# Nanobody recognition of a DUF4177 domain-containing protein from Desulfobulbales

The target, a DUF4177 domain-containing protein, has the sequence: MKIIIGIFQNKEEVTKFHKYRMLDISSLTEVGPFFSKNQALSWMKELHSQIDNSEVAYIPENGDSKLKWYGFTFEE

The starting nanobody, numbered sequentially along its chain, is: QVQLVESGGGLVQAGDSLRLSCAASGRTSSINLMAWFRQAPGKEREFVAAIILRIGYTYYADSVRGRFTISKDNAKNTVNLRMNSLKSEDTAIYYCAALTSRRIGNFAAPEEYDYWGQGTQVTVSS

Folding the sequences together gives this model.
């Protein structure tokens, strides 16, 4: 089982991403809120370091500083 | 409905190891996060460790990191807490907690969790 990891602000990002990667939506786990991109990135890096068979697959290029951040995982 | 039953508590000496177990029953397939909390006399309930069951990701309080290990059993309905290098400060009632949501918030906050066990006493003598 491979763990697919990402961070996001809007649920639409996760919806588009899972369809693009043909991931099973029923395997989605969400974590948050994080109050900055850096907090979400820290969570993502720690998760990736703990799980050998994992991929950091989605990080938005830009973000809205007025919105919270979240993490996600899928199982592939 | 989910029921949680802790076991494995007891009286040990400082430096000893102890293994706690939390057995879940009922609608256990809906559990996504399990955690251990503890409460010493006269103190608030404090977070010890948590595990996201589907992915095996673990969190620890700073006071126990490196000494305690949370893990899930192959039976999938049991979560264990291995406690090494026990100190008198670890004396407390240990509680198992579970969250059924796939949206995980502040896992160190007791109010995050839906279900609680009745606790098991751990006493560490010097």
């Amino acid at each position: 089982m491979k763990i697919i990891i990402g961070i996001f602000q809007n649920k639409e990002e996760v919806t588009k991403f899972h369809k693009y990667r043909m991931l099973d939506i029923s395997s989605l786990t969400e974590v948050g809120p994080f109050f900055s991109k850096n907090q979400a990135l820290s969570w993502m890096k720690e998760l990736h370091s703990q799980i050998d068979n994992s991929e950091v697959a989605y990080i938005p290029e830009n973000g809205d500083s007025k919105l919270k951040w979240y993490g996600f995982t899928f199982e592939e | 409905q989910v029921q949680l039953v802790e076991s494995g508590g007891g009286l040990v000496q400082a430096g000893d190891s102890l293994r706690l177990s939390c057995a879940a029953s009922g609608r256990t397939s809906s559990i996504n996060l399990m955690a251990w909390f503890r409460q010493a006399p006269g103190k608030e309930r404090e977070f010890v460790a948590a595990i996201i069951l589907r992915i095996g990701y673990t969190y620890y309080a700073d006071s126990v990191r490196g000494r305690f290990t949370i893990s899930k059993d192959n039976a999938k309905n049991t979560v264990n807490l291995r406690m090494n290098s026990l100190k008198s400060e670890d004396t407390a009632i240990y509680y198992c907690a579970a969250l059924t949501s796939r949206r995980i918030g502040n896992f160190a906050a007791p109010e995050e969790y839906d279900y609680w066990g009745q606790g098991t006493q751990v006493t560490v003598s010097s």

All structures and outcomes described here come from computation, and none from experiment.

## CDR2 and CDR3 against the target's strands

The first step, I52G with R54F, is predicted to be strongly unfavorable for binding. In the starting design, the binder's Ile52 only grazes target Val31, while Arg54, also in CDR2, forms a salt bridge with target Glu75. The variant cannot be placed reliably on the target. Phenylalanine gives up the charge pair and glycine may loosen the loop, but the two effects cannot be separated. The starting sequence remains the working design.

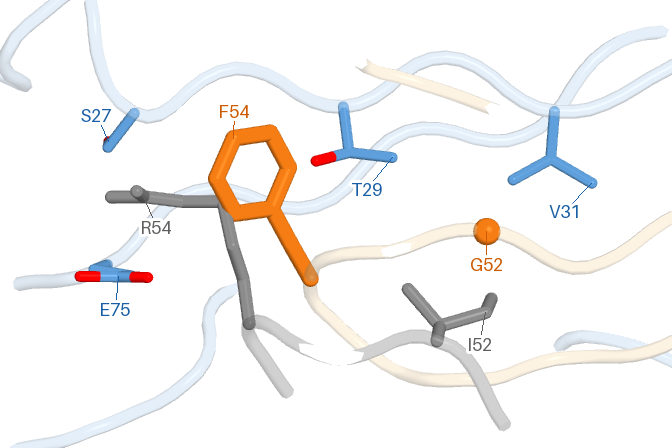
R54F and I52G near target Ser27, Thr29, Val31 and Glu75, with old side chains in gray, new ones in orange and target residues in blue. These views use one predicted model apiece and draw its polar contacts as dashes; the text goes by what most predictions agree on, which may be fewer bonds.

After R102M, the binder is expected to bind far more loosely. Its Arg102, in CDR3, hydrogen bonds to the backbone of target Ser27 and Leu28, packs against Ser27, and hydrogen bonds to Thr29, while its main chain pairs with that of Glu30. Methionine has comparable reach but no side-chain hydrogen bond donors, which probably explains why no credible complex emerges. Arg102 stays.

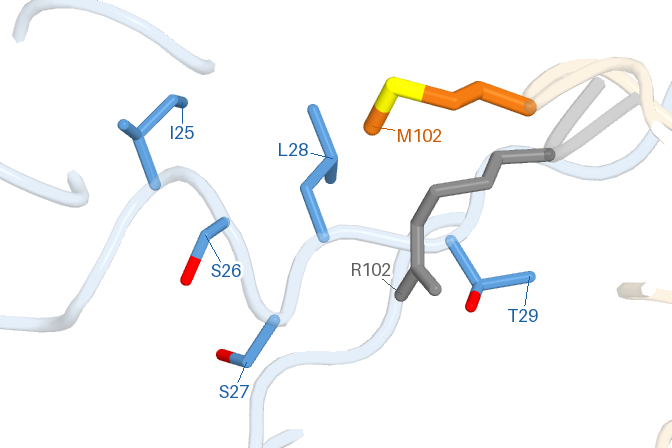
R102M beside target residues Ile25 to Thr29.

G56R with R103W makes predicted binding much weaker. The binder's Gly56 lies at the edge of contact with target Gln50, and Arg103 forms a salt bridge with target Glu30, although it also sits near the like charge of Lys11. Tryptophan would remove both the repulsion and the attraction, and arginine at 56 adds bulk where there was no side chain. With no dependable pose to inspect, either could be responsible, and both are discarded.

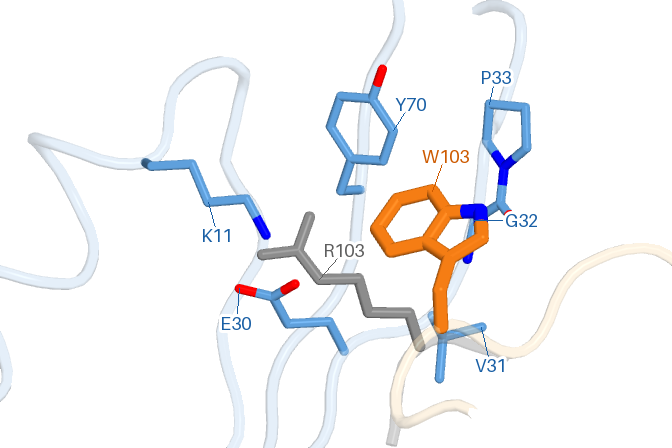
R103W among target Lys11, Glu30, Val31, Gly32, Pro33 and Tyr70.

## The helical face and the neighboring contacts

For I55T, the prediction is strongly unfavorable. The binder's Ile55 packs against target Ile3 and Ile51, a hydrophobic contact between CDR2 and a strand and loop of the target. Threonine keeps the branched shape but is shorter and carries a hydroxyl. The complex becomes too uncertain to interpret, suggesting that this patch needs a substantial nonpolar partner, and Ile55 is retained.

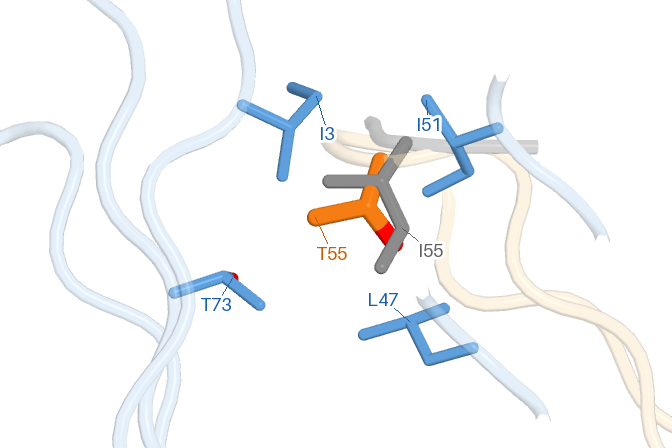
I55T facing target Ile3, Leu47, Ile51 and Thr73.

After Y57H and I104F, the model indicates much looser binding, with no well-defined pose. The binder's Tyr57 lies across Trp43, Glu46, Leu47 and Gln50 on a target helix, and its Ile104 makes main-chain hydrogen bonds with target Glu30 and Gly32. The smaller, more polar histidine may cover the helix poorly, or phenylalanine may disturb the backbone pairing. Neither is tested separately, and neither is kept.

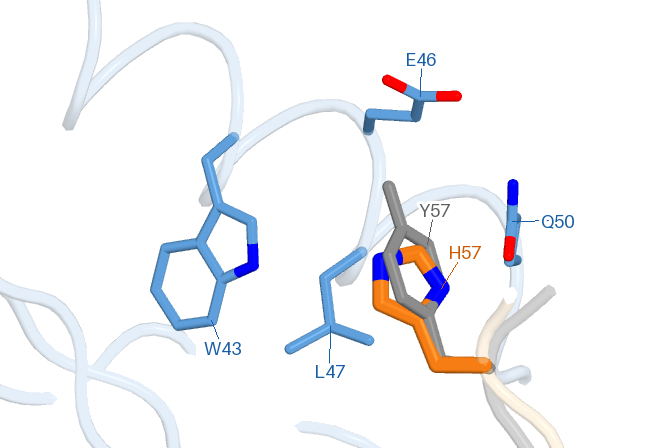
Y57H against target Trp43, Glu46, Leu47 and Gln50.

R54Y makes computed binding far weaker. Tyrosine can donate a hydrogen bond, but it cannot reproduce the salt bridge from the binder's Arg54 to target Glu75, and the variant finds no convincing position on the target. The starting design thus appears to lean on this charge pair, at least with its other residues as they stand. The working design is unchanged.

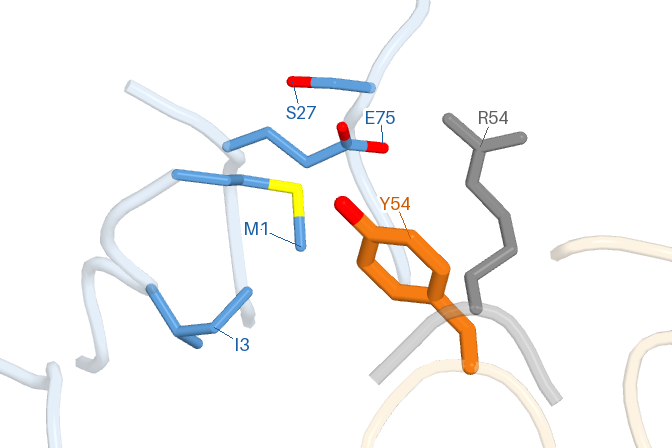
R54Y near target Met1, Ile3, Ser27 and Glu75.

Y59S with I104R is modelled as highly unfavorable. The binder's Tyr59 hydrogen bonds to target Trp43, a partner that serine is probably too short to reach. At 104, a long, charged side chain replaces a compact hydrophobic one on the segment paired with target Glu30 and Gly32. The pose is unresolved, so the loss cannot be assigned to the missing hydrogen bond, and the pair is set aside.

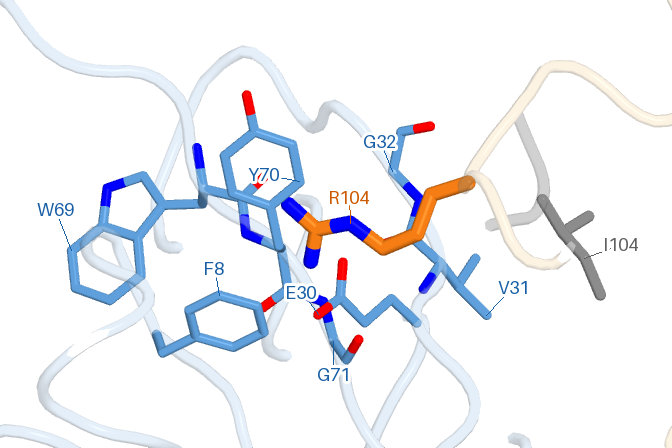
I104R laid onto the earlier design's pose, with target Phe8, Glu30, Val31, Gly32, Trp69, Tyr70 and Gly71.

## The CDR3 backbone pairing and the region around target Trp43

After I104T alone, the binder is predicted to bind far more loosely and loses its defined pose. The hydrogen bonds from Ile104 to target Glu30 and Gly32 use main-chain atoms that threonine also has, so these contacts do not explain the result. The larger nonpolar side chain may help to shield or position the pairing. Isoleucine remains.

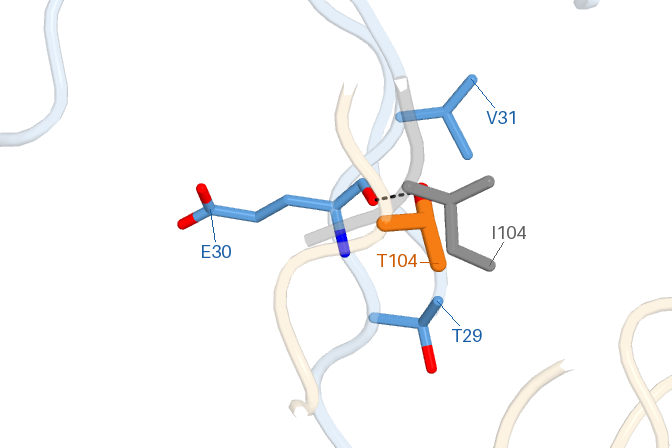
I104T beside target Thr29, Glu30 and Val31.

Y57W makes predicted binding weaker. The binder's new tryptophan still packs against target Trp43 and Leu47, but it loses the contacts that tyrosine makes with Glu46 and Gln50. Nearby, binder Ile55 no longer packs on target Ile51. The larger ring system therefore touches less of the helix, which suggests that shape matters more here than aromatic area. The change is not adopted.

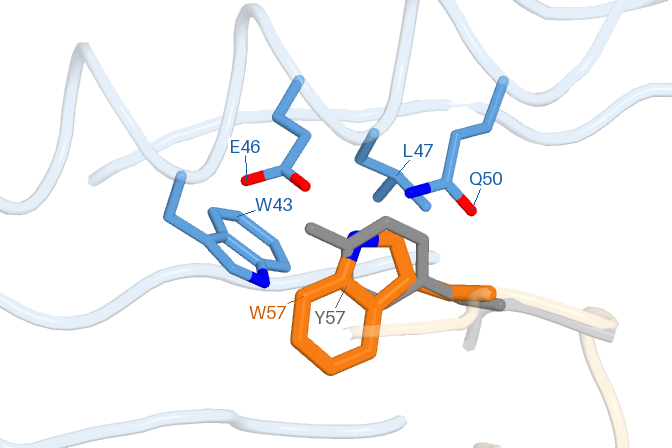
Y57W against target Trp43, Glu46, Leu47 and Gln50.

The prediction for I104T with G105I is strongly unfavorable. The binder's Gly105 just brushes target Gly32, next to the main-chain hydrogen bonds of residue 104, and the variant yields no trustworthy complex. Since I104T has a similar effect by itself, this step shows only that isoleucine at 105 does not compensate. Both changes are dropped.

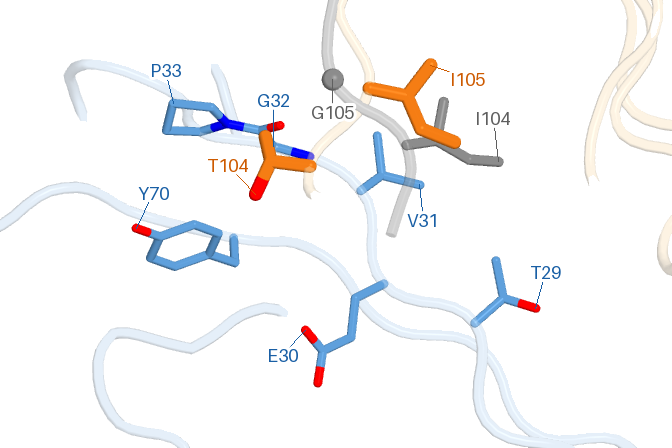
I104T and G105I laid onto the earlier design's pose, with target Thr29 to Pro33 and Tyr70.

After Y59T, the binder is expected to bind more tightly. The hydrogen bond from its Tyr59 to target Trp43 disappears, threonine makes no lasting contact in its place, and binder Ile55 loses its packing on target Ile51. The contacts offer no explanation for the gain, though they show that both interactions are dispensable. The earlier loss with Y59S and I104R may therefore owe more to the arginine. Y59T enters the working design.

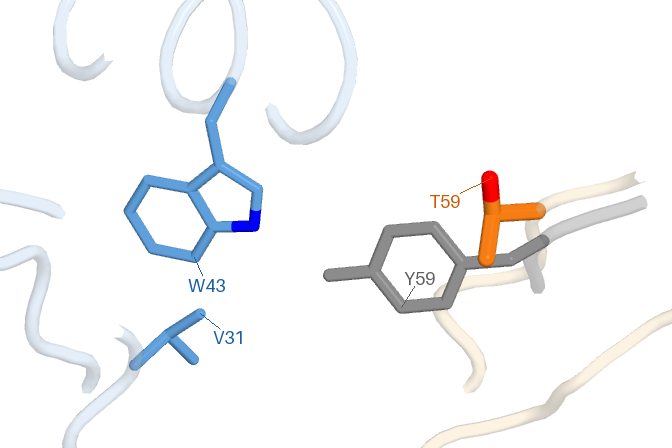
Y59T near target Val31 and Trp43.

T58S with I104R makes modelled binding much weaker than that of the new working design. The binder's Thr58 hydrogen bonds to target Gln50 through both backbone and side chain, and serine could in principle do the same. The complex is nevertheless indeterminate, as it was the previous time arginine displaced Ile104 from its place beside target Glu30 and Gly32. Suspicion falls on I104R, although it is not isolated, and neither change is kept.

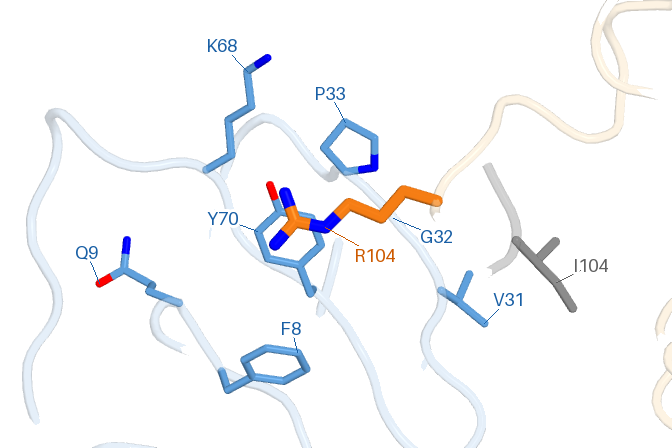
I104R laid onto the earlier design's pose, with target Phe8, Gln9, Val31, Gly32, Pro33, Lys68 and Tyr70.

## Residues around target Val31 and the helix

I52M with Y57F is predicted to be favorable. The binder's Met52 packs against target Val31, which isoleucine only skims, plausibly because the longer, flexible side chain reaches farther. Phe57 preserves the packing on target Trp43, Glu46, Leu47 and Gln50, so the tyrosine hydroxyl is unnecessary for these contacts. The gain belongs to the pair, and both changes join Y59T in the working design.

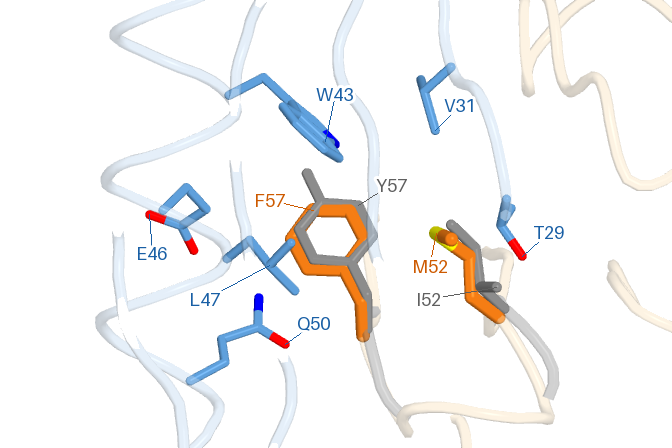
Y57F and I52M with target Thr29, Val31, Trp43, Glu46, Leu47 and Gln50.

After I104Q, the model points to looser binding. The binder's Gln104 keeps the main-chain hydrogen bonds with target Glu30 and Gly32 and adds packing on Thr29, but binder Arg102 loses its hydrogen bond to the backbone of target Leu28. As with threonine, a polar replacement fares worse than isoleucine, here perhaps by shifting the neighboring part of CDR3. Ile104 is again retained.

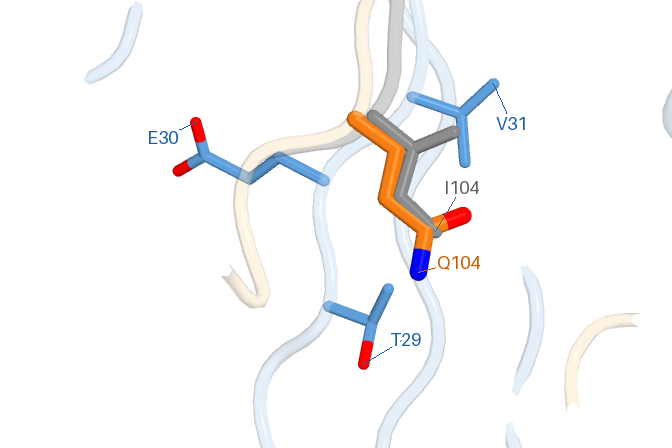
I104Q beside target Thr29, Glu30 and Val31.

G56R with F57Y makes predicted binding weaker. The restored Tyr57 packs on the same target helix residues as phenylalanine. The binder's Arg56 only grazes target Gln50, whereas glycine lightly touches both Gln50 and Ile51. These small differences do not account for the loss, which could reflect the returning hydroxyl or the cost of replacing a flexible glycine. The working design keeps Gly56 and Phe57.

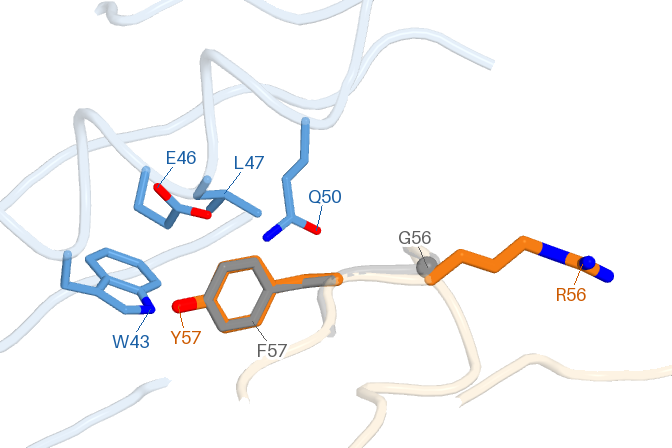
F57Y and G56R with target Trp43, Glu46, Leu47 and Gln50.

R54Y with F107N has essentially no predicted effect. The binder's Arg54 both packs against target Glu75 and forms a salt bridge with it, while tyrosine scarcely reaches it. In CDR3, Asn107 gives up the faint contact of Phe107 with target Val31. The contrast with R54Y in the starting design shows that the salt bridge is not always essential: the changes already adopted may make the interface more tolerant, or F107N may offset the loss. The pair is not carried forward.

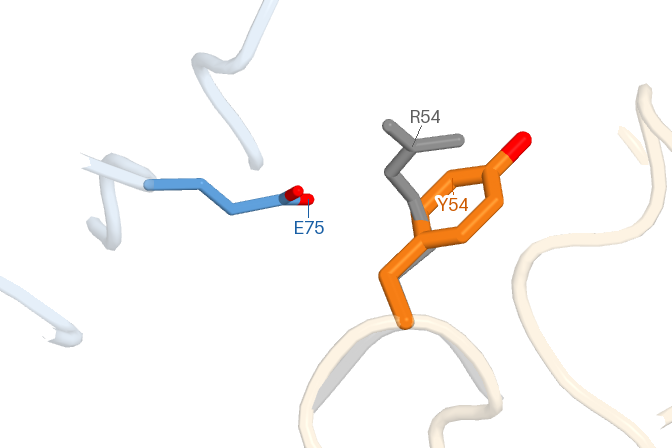
R54Y next to target Glu75.

F107D makes predicted binding stronger. The binder's Phe107 has only a marginal contact with target Val31, and aspartate has no persistent contact with the target at all, so direct interactions do not explain the improvement. A small, negative side chain might help to organize the arginine-rich CDR3, but this is conjecture. F107D is added to the working design.

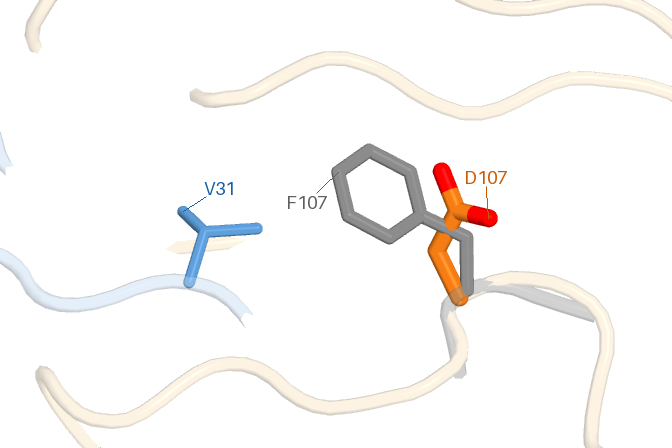
F107D near target Val31.

## What the target asks of a binder

The best design carries I52M, Y57F, Y59T and F107D. It is predicted to bind far better than the starting nanobody, with a confidently modelled interface.

Its sequence is: QVQLVESGGGLVQAGDSLRLSCAASGRTSSINLMAWFRQAPGKEREFVAAIMLRIGFTTYADSVRGRFTISKDNAKNTVNLRMNSLKSEDTAIYYCAALTSRRIGNDAAPEEYDYWGQGTQVTVSS

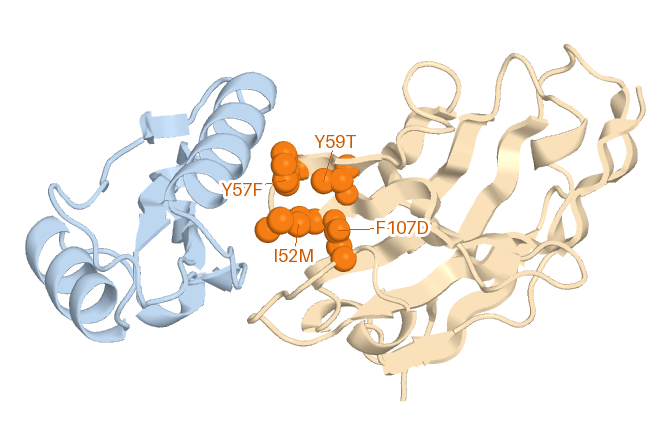
The whole final complex, with the target in pale blue, the binder in pale orange and the side chains that differ from the start as orange spheres.

The predictions favor a CDR3 that pairs its backbone with the target around Glu30 and Gly32. Binder position 102 calls for arginine, which hydrogen bonds to target Ser27, Leu28 and Thr29 and, in the final design, also forms a salt bridge with Glu75. Arg103 pairs with target Glu30, though its contribution is not isolated. Position 104 favors isoleucine, which packs on target Thr29 in the final model.

In CDR2, the predictions favor hydrophobic Ile55, now against target Ile3 and Leu47, and a six-membered aromatic ring at 57 across the helix, with Phe57 appearing in the best design alongside Met52. Thr58 supplies hydrogen bonds to target Gln50, and Arg54 is the safer partner for target Glu75, although its importance depends on context. At binder positions 59 and 107, threonine and aspartate are preferred to the original aromatics despite making no steady target contact.

The predictions argue against methionine at binder position 102, polar residues at 55 or 104 such as those tried here, and tryptophan at 57. Arginine at 56 or 104 also warrants caution, although each appears only in combination with another change.